Target, a DUF1934 domain-containing protein from Streptococcus: MKLQLTNHIRFGDETEIIQEIHDCEWREKGGYQYLIYQNTDKEKVVIKYNETELTMSRFSNPQSIMKFFAGKKVLIALPTPMGVQQFLTDTSHYHLDCSCQKLDLHYHLLQAQTEMLFASYHLELSWD

Starting binder, a nanobody: QVQLQESGGGLVQAGGSLRVSCAASGRTSSIKFMAWFRQAPGKEREFLAAMTKYGIALYGDSVRGRFTISRDYAKNSVDLQLDGLRPEDTAVYYCAALRRFFNSNGYGDFDYWGQGTQVTVSS

Modelled complex:
Amino acid sequence: MKLQLTNHIRFGDETEIIQEIHDCEWREKGGYQYLIYQNTDKEKVVIKYNETELTMSRFSNPQSIMKFFAGKKVLIALPTPMGVQQFLTDTSHYHLDCSCQKLDLHYHLLQAQTEMLFASYHLELSWD
Amino acid sequence: QVQLQESGGGLVQAGGSLRVSCAASGRTSSIKFMAWFRQAPGKEREFLAAMTKYGIALYGDSVRGRFTISRDYAKNSVDLQLDGLRPEDTAVYYCAALRRFFNSNGYGDFDYWGQGTQVTVSS
């Protein structure tokens, strides 16, 4: 099974497109679906999702966990080269199409202390 | 290539102020973030502040409210204003640059580093 991730990252007037394709496993447990793959750094990544939420866990050291809830702001602590930084994910669009095996996720990354916009993301997942 | 040059370090009395500057040259259009770090002898390198290409600032917890990062467009530099200096702020202050935005799958280390500028705070 192949997972394609396409992320359109907007920062000011600049857009960067990152596309990744990975071999993945699909699983279902407890009302959630899972996409499990290995990234280019050989770290395990688990995407846990349902109709309204997605959690992306990257098994790095330290572990990176990003949470998204449809229409909500969620506090996350993101490990970065600048140390652990606190952000809010502000999810404006969340659409799961189970029949097409696609998930579209639009979110802002906001600075936790000020809620000022850091960057905007359109993340598209598709798996065959 | 990008080259980073720090300036503005020196000796200052406790309670004083300094302004350190980082000038970037070369292929600077690819830079997304410029950041300031410091390292005292025997300590790990510490993040102080970063400024994005579009003027968004991030601060480390230890210096919030005392240090201010800014961009000088006329000098093509990213500056760090150091206020309320204490002897424990004595360190080499380093500029660094990063060419990538954060995304959900990760990022890299800083791509470019300056040689550093010494800040010494006397009691």
């Amino acid at each position: 099974m192949k997972l394609q991730l396409t992320n359109h990252i907007r920062f000011g007037d600049e857009t960067e497109i990152i596309q990744e394709i990975h071999d993945c496993e699909w699983r279902e447990k407890g009302g959630y679906q899972y996409l499990i793959y290995q990234n280019t750094d050989k770290e395990k990544v688990v995407i846990k999702y349902n109709e309204t939420e997605l959690t992306m866990s990257r098994f790095s050291n330290p572990q990176s966990i990003m949470k998204f809830f449809a229409g909500k702001k969620v506090l996350i602590a993101l490990p970065t080269p600048m140390g652990v930084q606190q952000f809010l994910t502000d999810t404006s669009h969340y659409h799961l199409d189970c029949s097409c095996q696609k998930l579209d996720l639009h979110y802002h990354l906001l600075q936790a202390q000020t809620e000022m916009l850091f960057a905007s993301y359109h993340l598209e997942l598709s798996w065959d | 290539q990008v080259q980073l040059q720090e300036s503005g370090g020196g000796l200052v009395q406790a309670g004083g102020s300094l302004r350190v500057s980082c000038a970037a040259s070369g292929r600077t259009s690819s830079i997304k973030f410029m950041a300031w770090f410091r390292q005292a002898p025997g300590k790990e390198r510490e993040f102080l502040a970063a400024m994005t290409k579009y003027g968004i600032a991030l601060y480390g917890d230890s210096v919030r409210g005392r240090f201010t990062i800014s961009r000088d467009y006329a000098k093509n530099s990213v500056d760090l204003q150091l206020d309320g200096l204490r002897p424990e702020d004595t360190a080499v202050y380093y500029c660094a640059a990063l060419r990538r935005f954060f995304n959900s799958n990760g990022y890299g280390d800083f791509d470019y580093w300056g040689q550093g500028t010494q800040v010494t705070v006397s009691s």

The site is mostly β-strand. It includes the target's Phe11, Phe87 and Phe118, the acidic Glu14, Glu16 and Glu20, and a loop bearing Thr80, Pro81 and Met82. Numbering is sequential along each chain, with no antibody scheme.

All structures and outcomes here are a model's predictions, plausible but untested by experiment. Each mutant is made from and compared with the reference, the best design so far. Its mutations are dropped unless it becomes the new reference.

## Mutant 1

Problem: What do T52W and Y54I in CDR2, with D109Y in CDR3, do to the starting binder?

Solution: The mutant ranks far worse, and no reliable binding mode emerges. Binder Thr52 and Tyr54 originally rest against target Phe11. Added bulk at 52 or the lost ring at 54 may disrupt that fit.

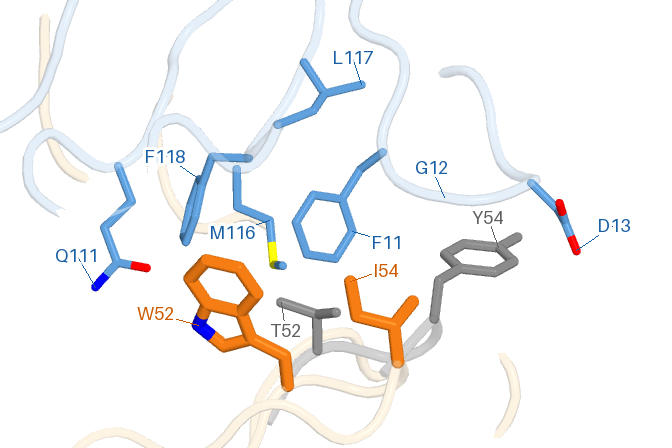
Y54I and T52W near target Phe11, Gly12 and Phe118, with old side chains gray, new ones orange and target residues blue. Each close-up shows one of several predicted models, with close polar atoms joined by dashes; a bond that most other predictions lack is treated as absent in the text.

## Mutant 2

Problem: How does L58F in CDR2 fare with F102L in CDR3?

Solution: It ranks better and becomes the reference. Binder Phe58 keeps target Met82 and Phe118 and trades Gln111 for Gln85 and Phe87. Leu102 gives up its predecessor's hydrophobic contacts and only grazes target Ile18. The new ring may suit this aromatic patch, though neither mutation is tested alone.

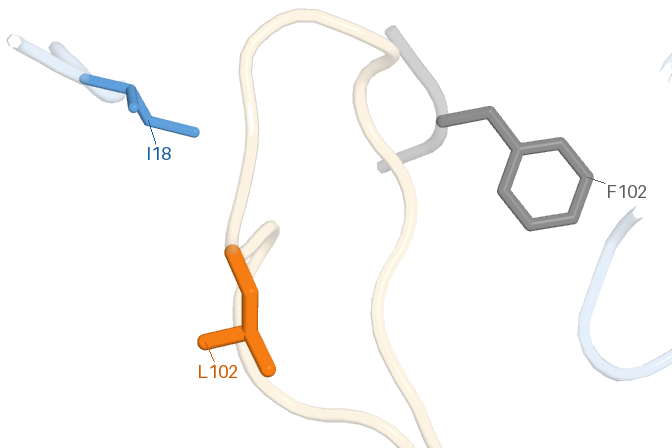
F102L near target Ile18, with the old binder laid onto the new pose.

## Mutant 3

Problem: What follows from F58W in CDR2 and F110I in CDR3?

Solution: The result ranks far worse. Both positions lose target Met82, while binder Phe101 leaves the Phe11 strand for the Met82 region. Tryptophan may be too wide, or isoleucine too short, to hold the original arrangement.

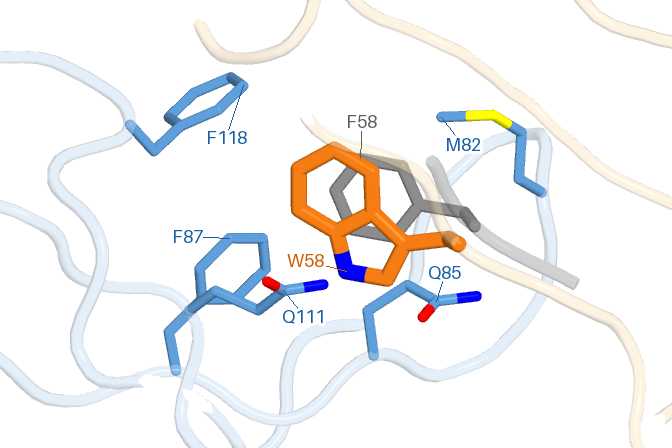
F58W beside target Met82, Phe87 and Phe118.

## Mutant 4

Problem: Do I56V and A57P in CDR2 matter?

Solution: The ranking is about the same. Binder Val56 keeps target Met116 and adds Gln111. Pro57 preserves the backbone hydrogen bond to Gln111, which presumably needs no particular side chain.

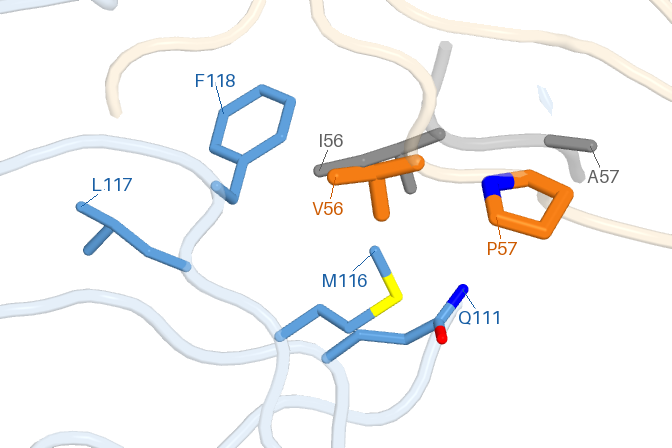
I56V and A57P near target Gln111 and Met116.

## Mutant 5

Problem: What happens with L102R and G108F in CDR3?

Solution: This mutant ranks roughly level with the reference. Binder Arg102 forms a salt bridge with target Asp41, and Phe108 covers Thr80, Pro81 and Met82. Binder Ala50 and Tyr107 each lose some hold on that loop, possibly offsetting the gains.

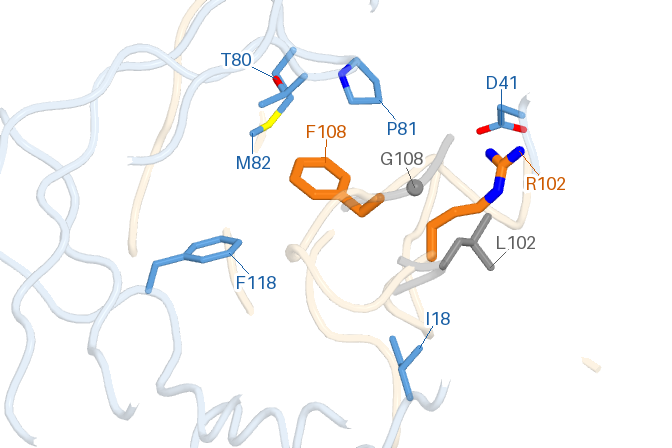
G108F and L102R with target Asp41, Thr80, Pro81 and Met82.

## Mutant 6

Problem: What comes of S30A in CDR1 with G106L in CDR3?

Solution: Little changes in the ranking. Binder position 30 has no lasting contact either way. Leu106 reaches target Leu78 and Leu109, where glycine makes almost no contact, so the contacts leave the lack of improvement unexplained.

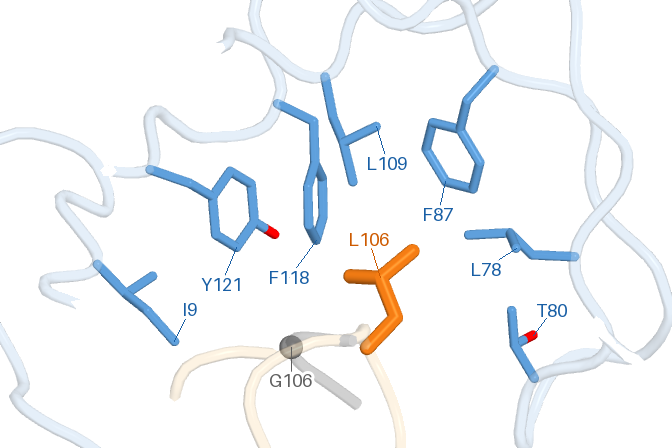
G106L near target Leu78 and Leu109.

## Mutant 7

Problem: How do A57M in CDR2 and G106D and F110P in CDR3 combine?

Solution: Together they rank worse. Binder Met57 retains the backbone bond to target Gln111, and Asp106 only brushes Arg58. Pro110 loses target Met82 and binder Tyr107 loses Pro81, suggesting a looser grip on that loop.

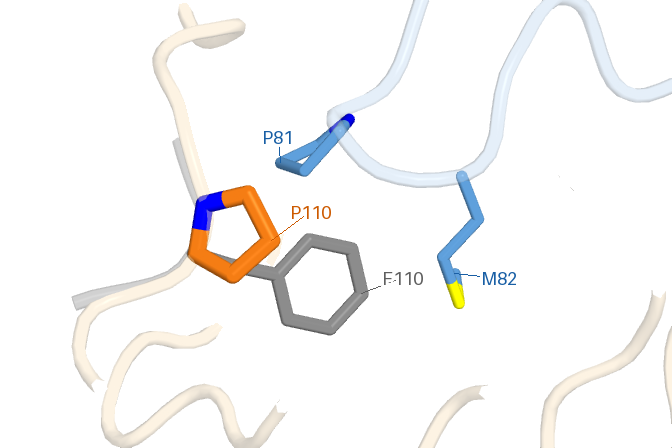
F110P beside target Pro81 and Met82.

## Mutant 8

Problem: What is the effect of T52Y in CDR2 and Y107M in CDR3?

Solution: The mutant ranks about the same. Binder Tyr52 gives up target Phe11 but hydrogen-bonds to the backbone of Phe118. Met107 keeps target Thr80 and loses Pro81. Gains and losses may balance, and position 52 evidently has room for a ring.

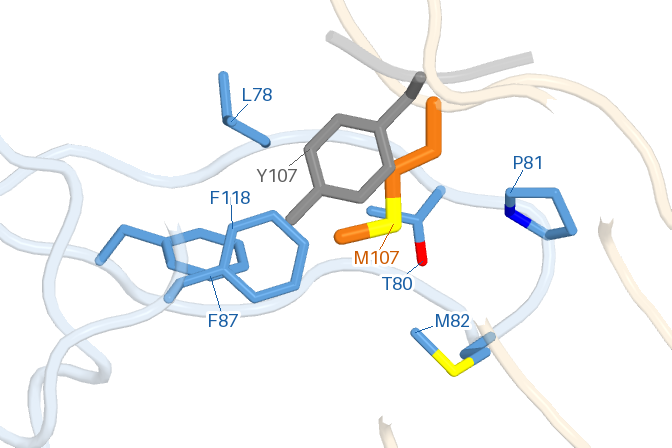
Y107M near target Thr80 and Pro81.

## Mutant 9

Problem: Where do K53R in CDR2 and F110Y in CDR3 leave the design?

Solution: It ranks worse. Binder Arg53 preserves the salt bridge to target Glu14. Tyr110 hydrogen-bonds to the backbone of target Pro81 but loses Met82, so its hydroxyl may draw the ring away from useful nonpolar contact.

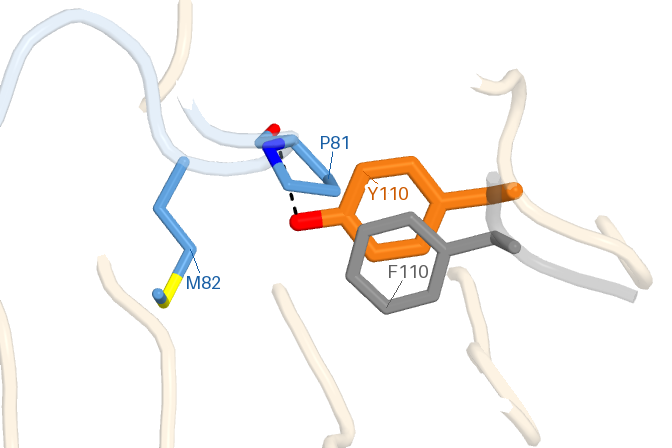
F110Y beside target Pro81 and Met82.

## Mutant 10

Problem: What about T52K and Y54N in CDR2, with Y107V in CDR3?

Solution: The combination ranks far worse, and the model cannot place the binder reliably. The mutations remove rings that lie against target Phe11 and Pro81 and put a charge where binder Thr52 meets Phe11 and Phe118. Any of these could be responsible.

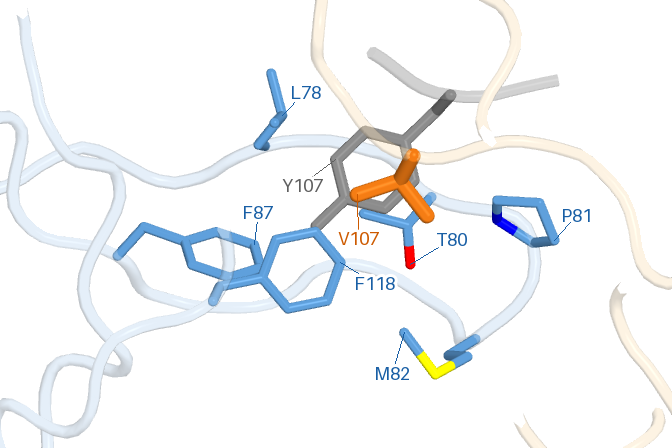
Y107V near target Thr80, Pro81 and Met82.

## Mutant 11

Problem: How does the binder respond to Y107E, G108R and F110S in CDR3?

Solution: It ranks far worse. The pose shifts, and none of the new residues holds a stable contact. Polar side chains are probably poor substitutes for the rings covering target Pro81 and Met82.

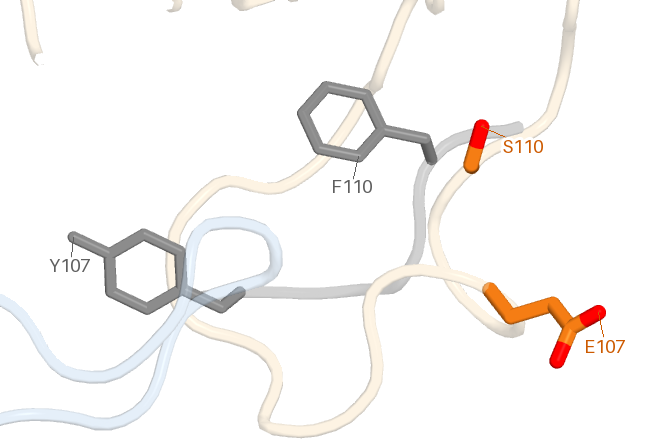
Y107E and F110S, with the old binder laid onto the new pose and no target residue close enough to draw.

## Mutant 12

Problem: What results from F33W, T52M and Y107N, one in each CDR?

Solution: This design ranks worse. Binder Trp33 and Met52 keep their predecessors' partners, but Asn107 releases target Thr80 and Pro81. Binder Phe101 also loses target Ile9 and Glu16. The small polar residue at 107 is a plausible cause.

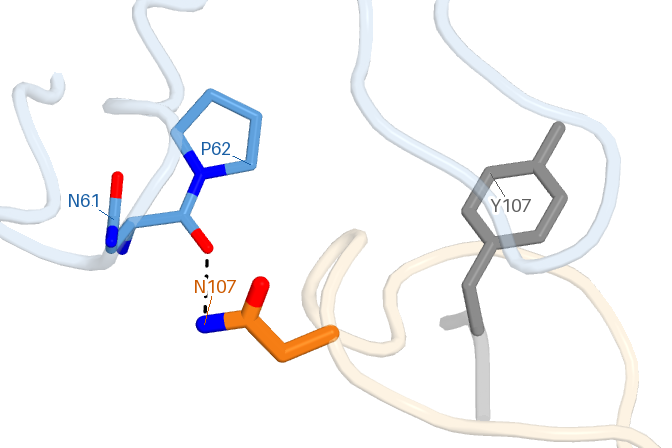
Y107N near target Asn61 and Pro62, with the old binder laid onto the new pose.

## Mutant 13

Problem: How do I56G in CDR2 and F101M in CDR3 perform?

Solution: The pair ranks worse. Without a side chain, binder Gly56 scarcely reaches target Met116. Met101 keeps target Ile9 and Phe11 but loses Glu16, including a backbone hydrogen bond. Either loss could matter.

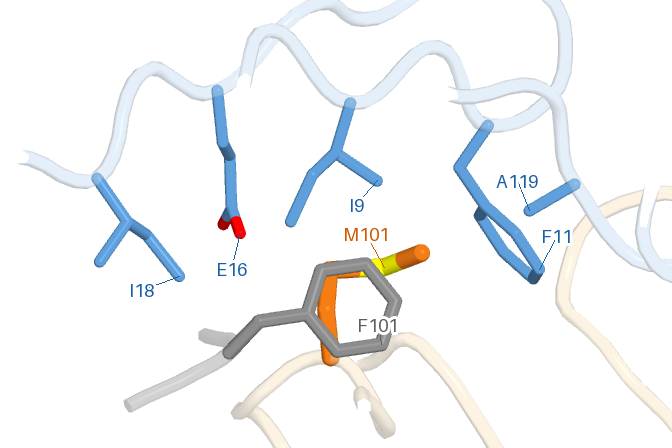
F101M near target Ile9, Phe11 and Glu16.

## Mutant 14

Problem: What do F33I in CDR1 and F101P and S104P in CDR3 bring?

Solution: The mutant ranks far better and becomes the reference. Binder Ile33 keeps target Met82 and Phe118. Pro101 lies against target Glu16 and Ile18, while Pro104 exchanges hydrogen bonds to Asn7 and Glu20 for contact with Met66 and Tyr121. Binder Leu102 gains target Phe11. The prolines may stiffen CDR3 into a fitting shape, but credit belongs to the whole set.

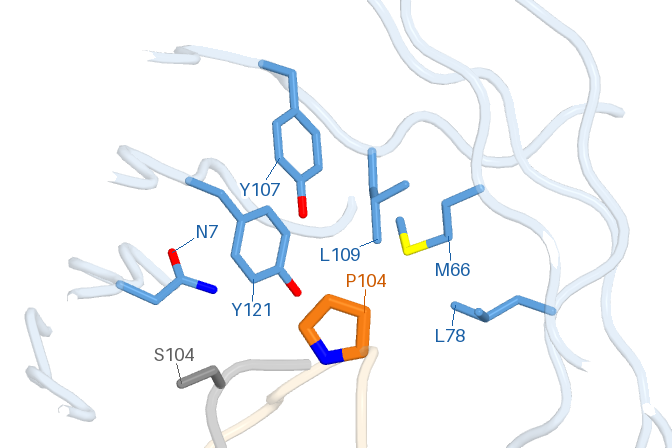
S104P near target Met66 and Tyr121, with the old binder laid onto the new pose.

## Mutant 15

Problem: What happens on adding I56W in CDR2 and P101S and G108W in CDR3?

Solution: The design ranks far worse. Binder Trp56 keeps the same partners, Ser101 hydrogen-bonds to target Glu16, and Trp108 reaches the Pro81 loop and Phe118. However, binder Ile33 and Thr52 lose Phe118, and Ala57 loses its bond to Gln111. Crowding or a floppier CDR3 may be responsible.

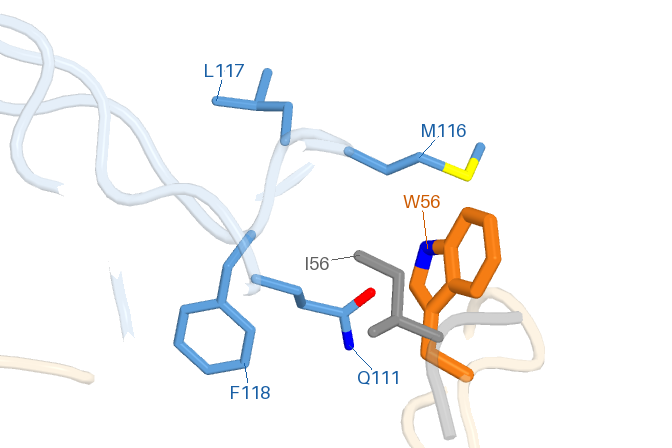
I56W beside target Gln111 and Met116.

## Mutant 16

Problem: How do L102F, N103D and P104Y in CDR3 compare with the reference?

Solution: They rank worse. Binder Phe102 moves from target Phe11 toward Met82, Asp103 trades Ile18 for Ile9, and Tyr104 leaves Met66 and Tyr121 for a patch around Glu20. Binder Ile33 loses Met82, and Lys32 loses its salt bridge to Glu16. The larger rings may displace their neighbours.

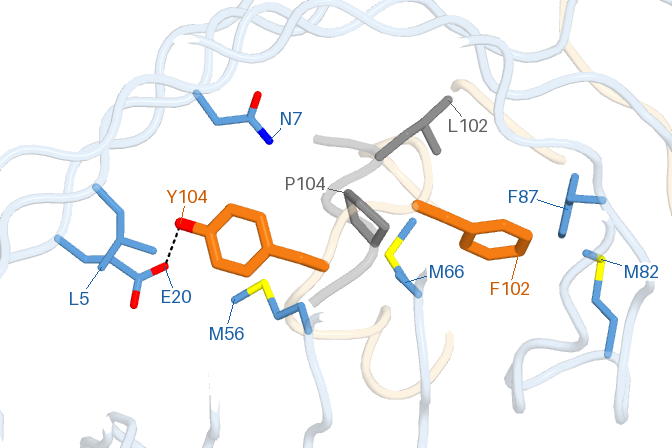
P104Y and L102F near target Glu20, Met66, Met82 and Phe87.

## Mutant 17

Problem: What do the reversions F58L in CDR2 and P101F in CDR3 do?

Solution: This mutant ranks far worse. Binder Leu58 loses target Gln85, Phe87 and Gln111. Phe101 spreads along the Phe11 strand, while binder Lys32 loses Phe11 and Glu16. This suggests that Phe58, Pro101 or both matter.

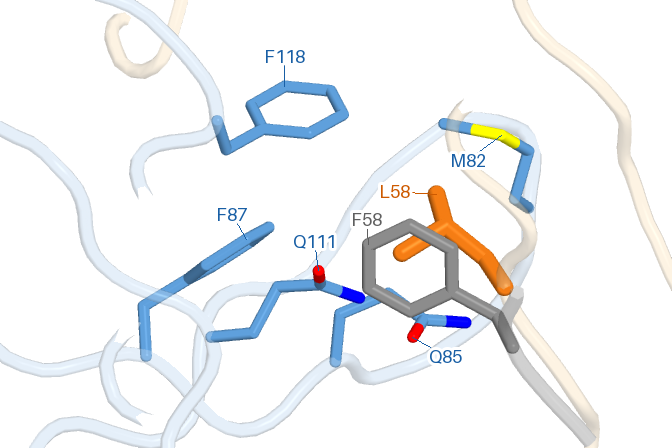
F58L beside target Met82, Gln85, Phe87 and Phe118.

## The overall best

Mutant 14 ranks far better than the start and has a confidently predicted interface. It carries F33I, L58F, F101P, F102L and S104P.

Final sequence: QVQLQESGGGLVQAGGSLRVSCAASGRTSSIKIMAWFRQAPGKEREFLAAMTKYGIAFYGDSVRGRFTISRDYAKNSVDLQLDGLRPEDTAVYYCAALRRPLNPNGYGDFDYWGQGTQVTVSS

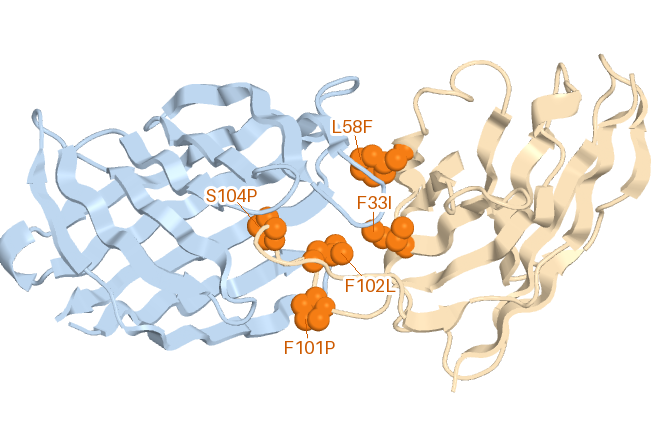
The final complex, with the target pale blue, the binder pale orange and side chains that differ from the start as orange spheres.

## What this target wants

The predictions favor nonpolar cover for target Met82 and Phe118, supplied by binder Ile33 and Phe58, with Phe110 spanning Pro81 and Met82. Binder position 107 appears to suit a large side chain such as tyrosine or methionine, and position 56 a medium aliphatic one. Around target Phe11, the favored design keeps binder Thr52, Tyr54 and Leu102, with positive Lys32 and Lys53 pairing with target Glu16 and Glu14. Prolines at 101 and 104 accompany the largest predicted gain.

Because mutations come in groups, the warnings are inferences. The predictions disfavor replacing binder Phe110 or Tyr54, putting short or charged residues at 107, and using tryptophan at 56 or 58. Extra contacts from bulky residues appear to help little when they displace existing ones.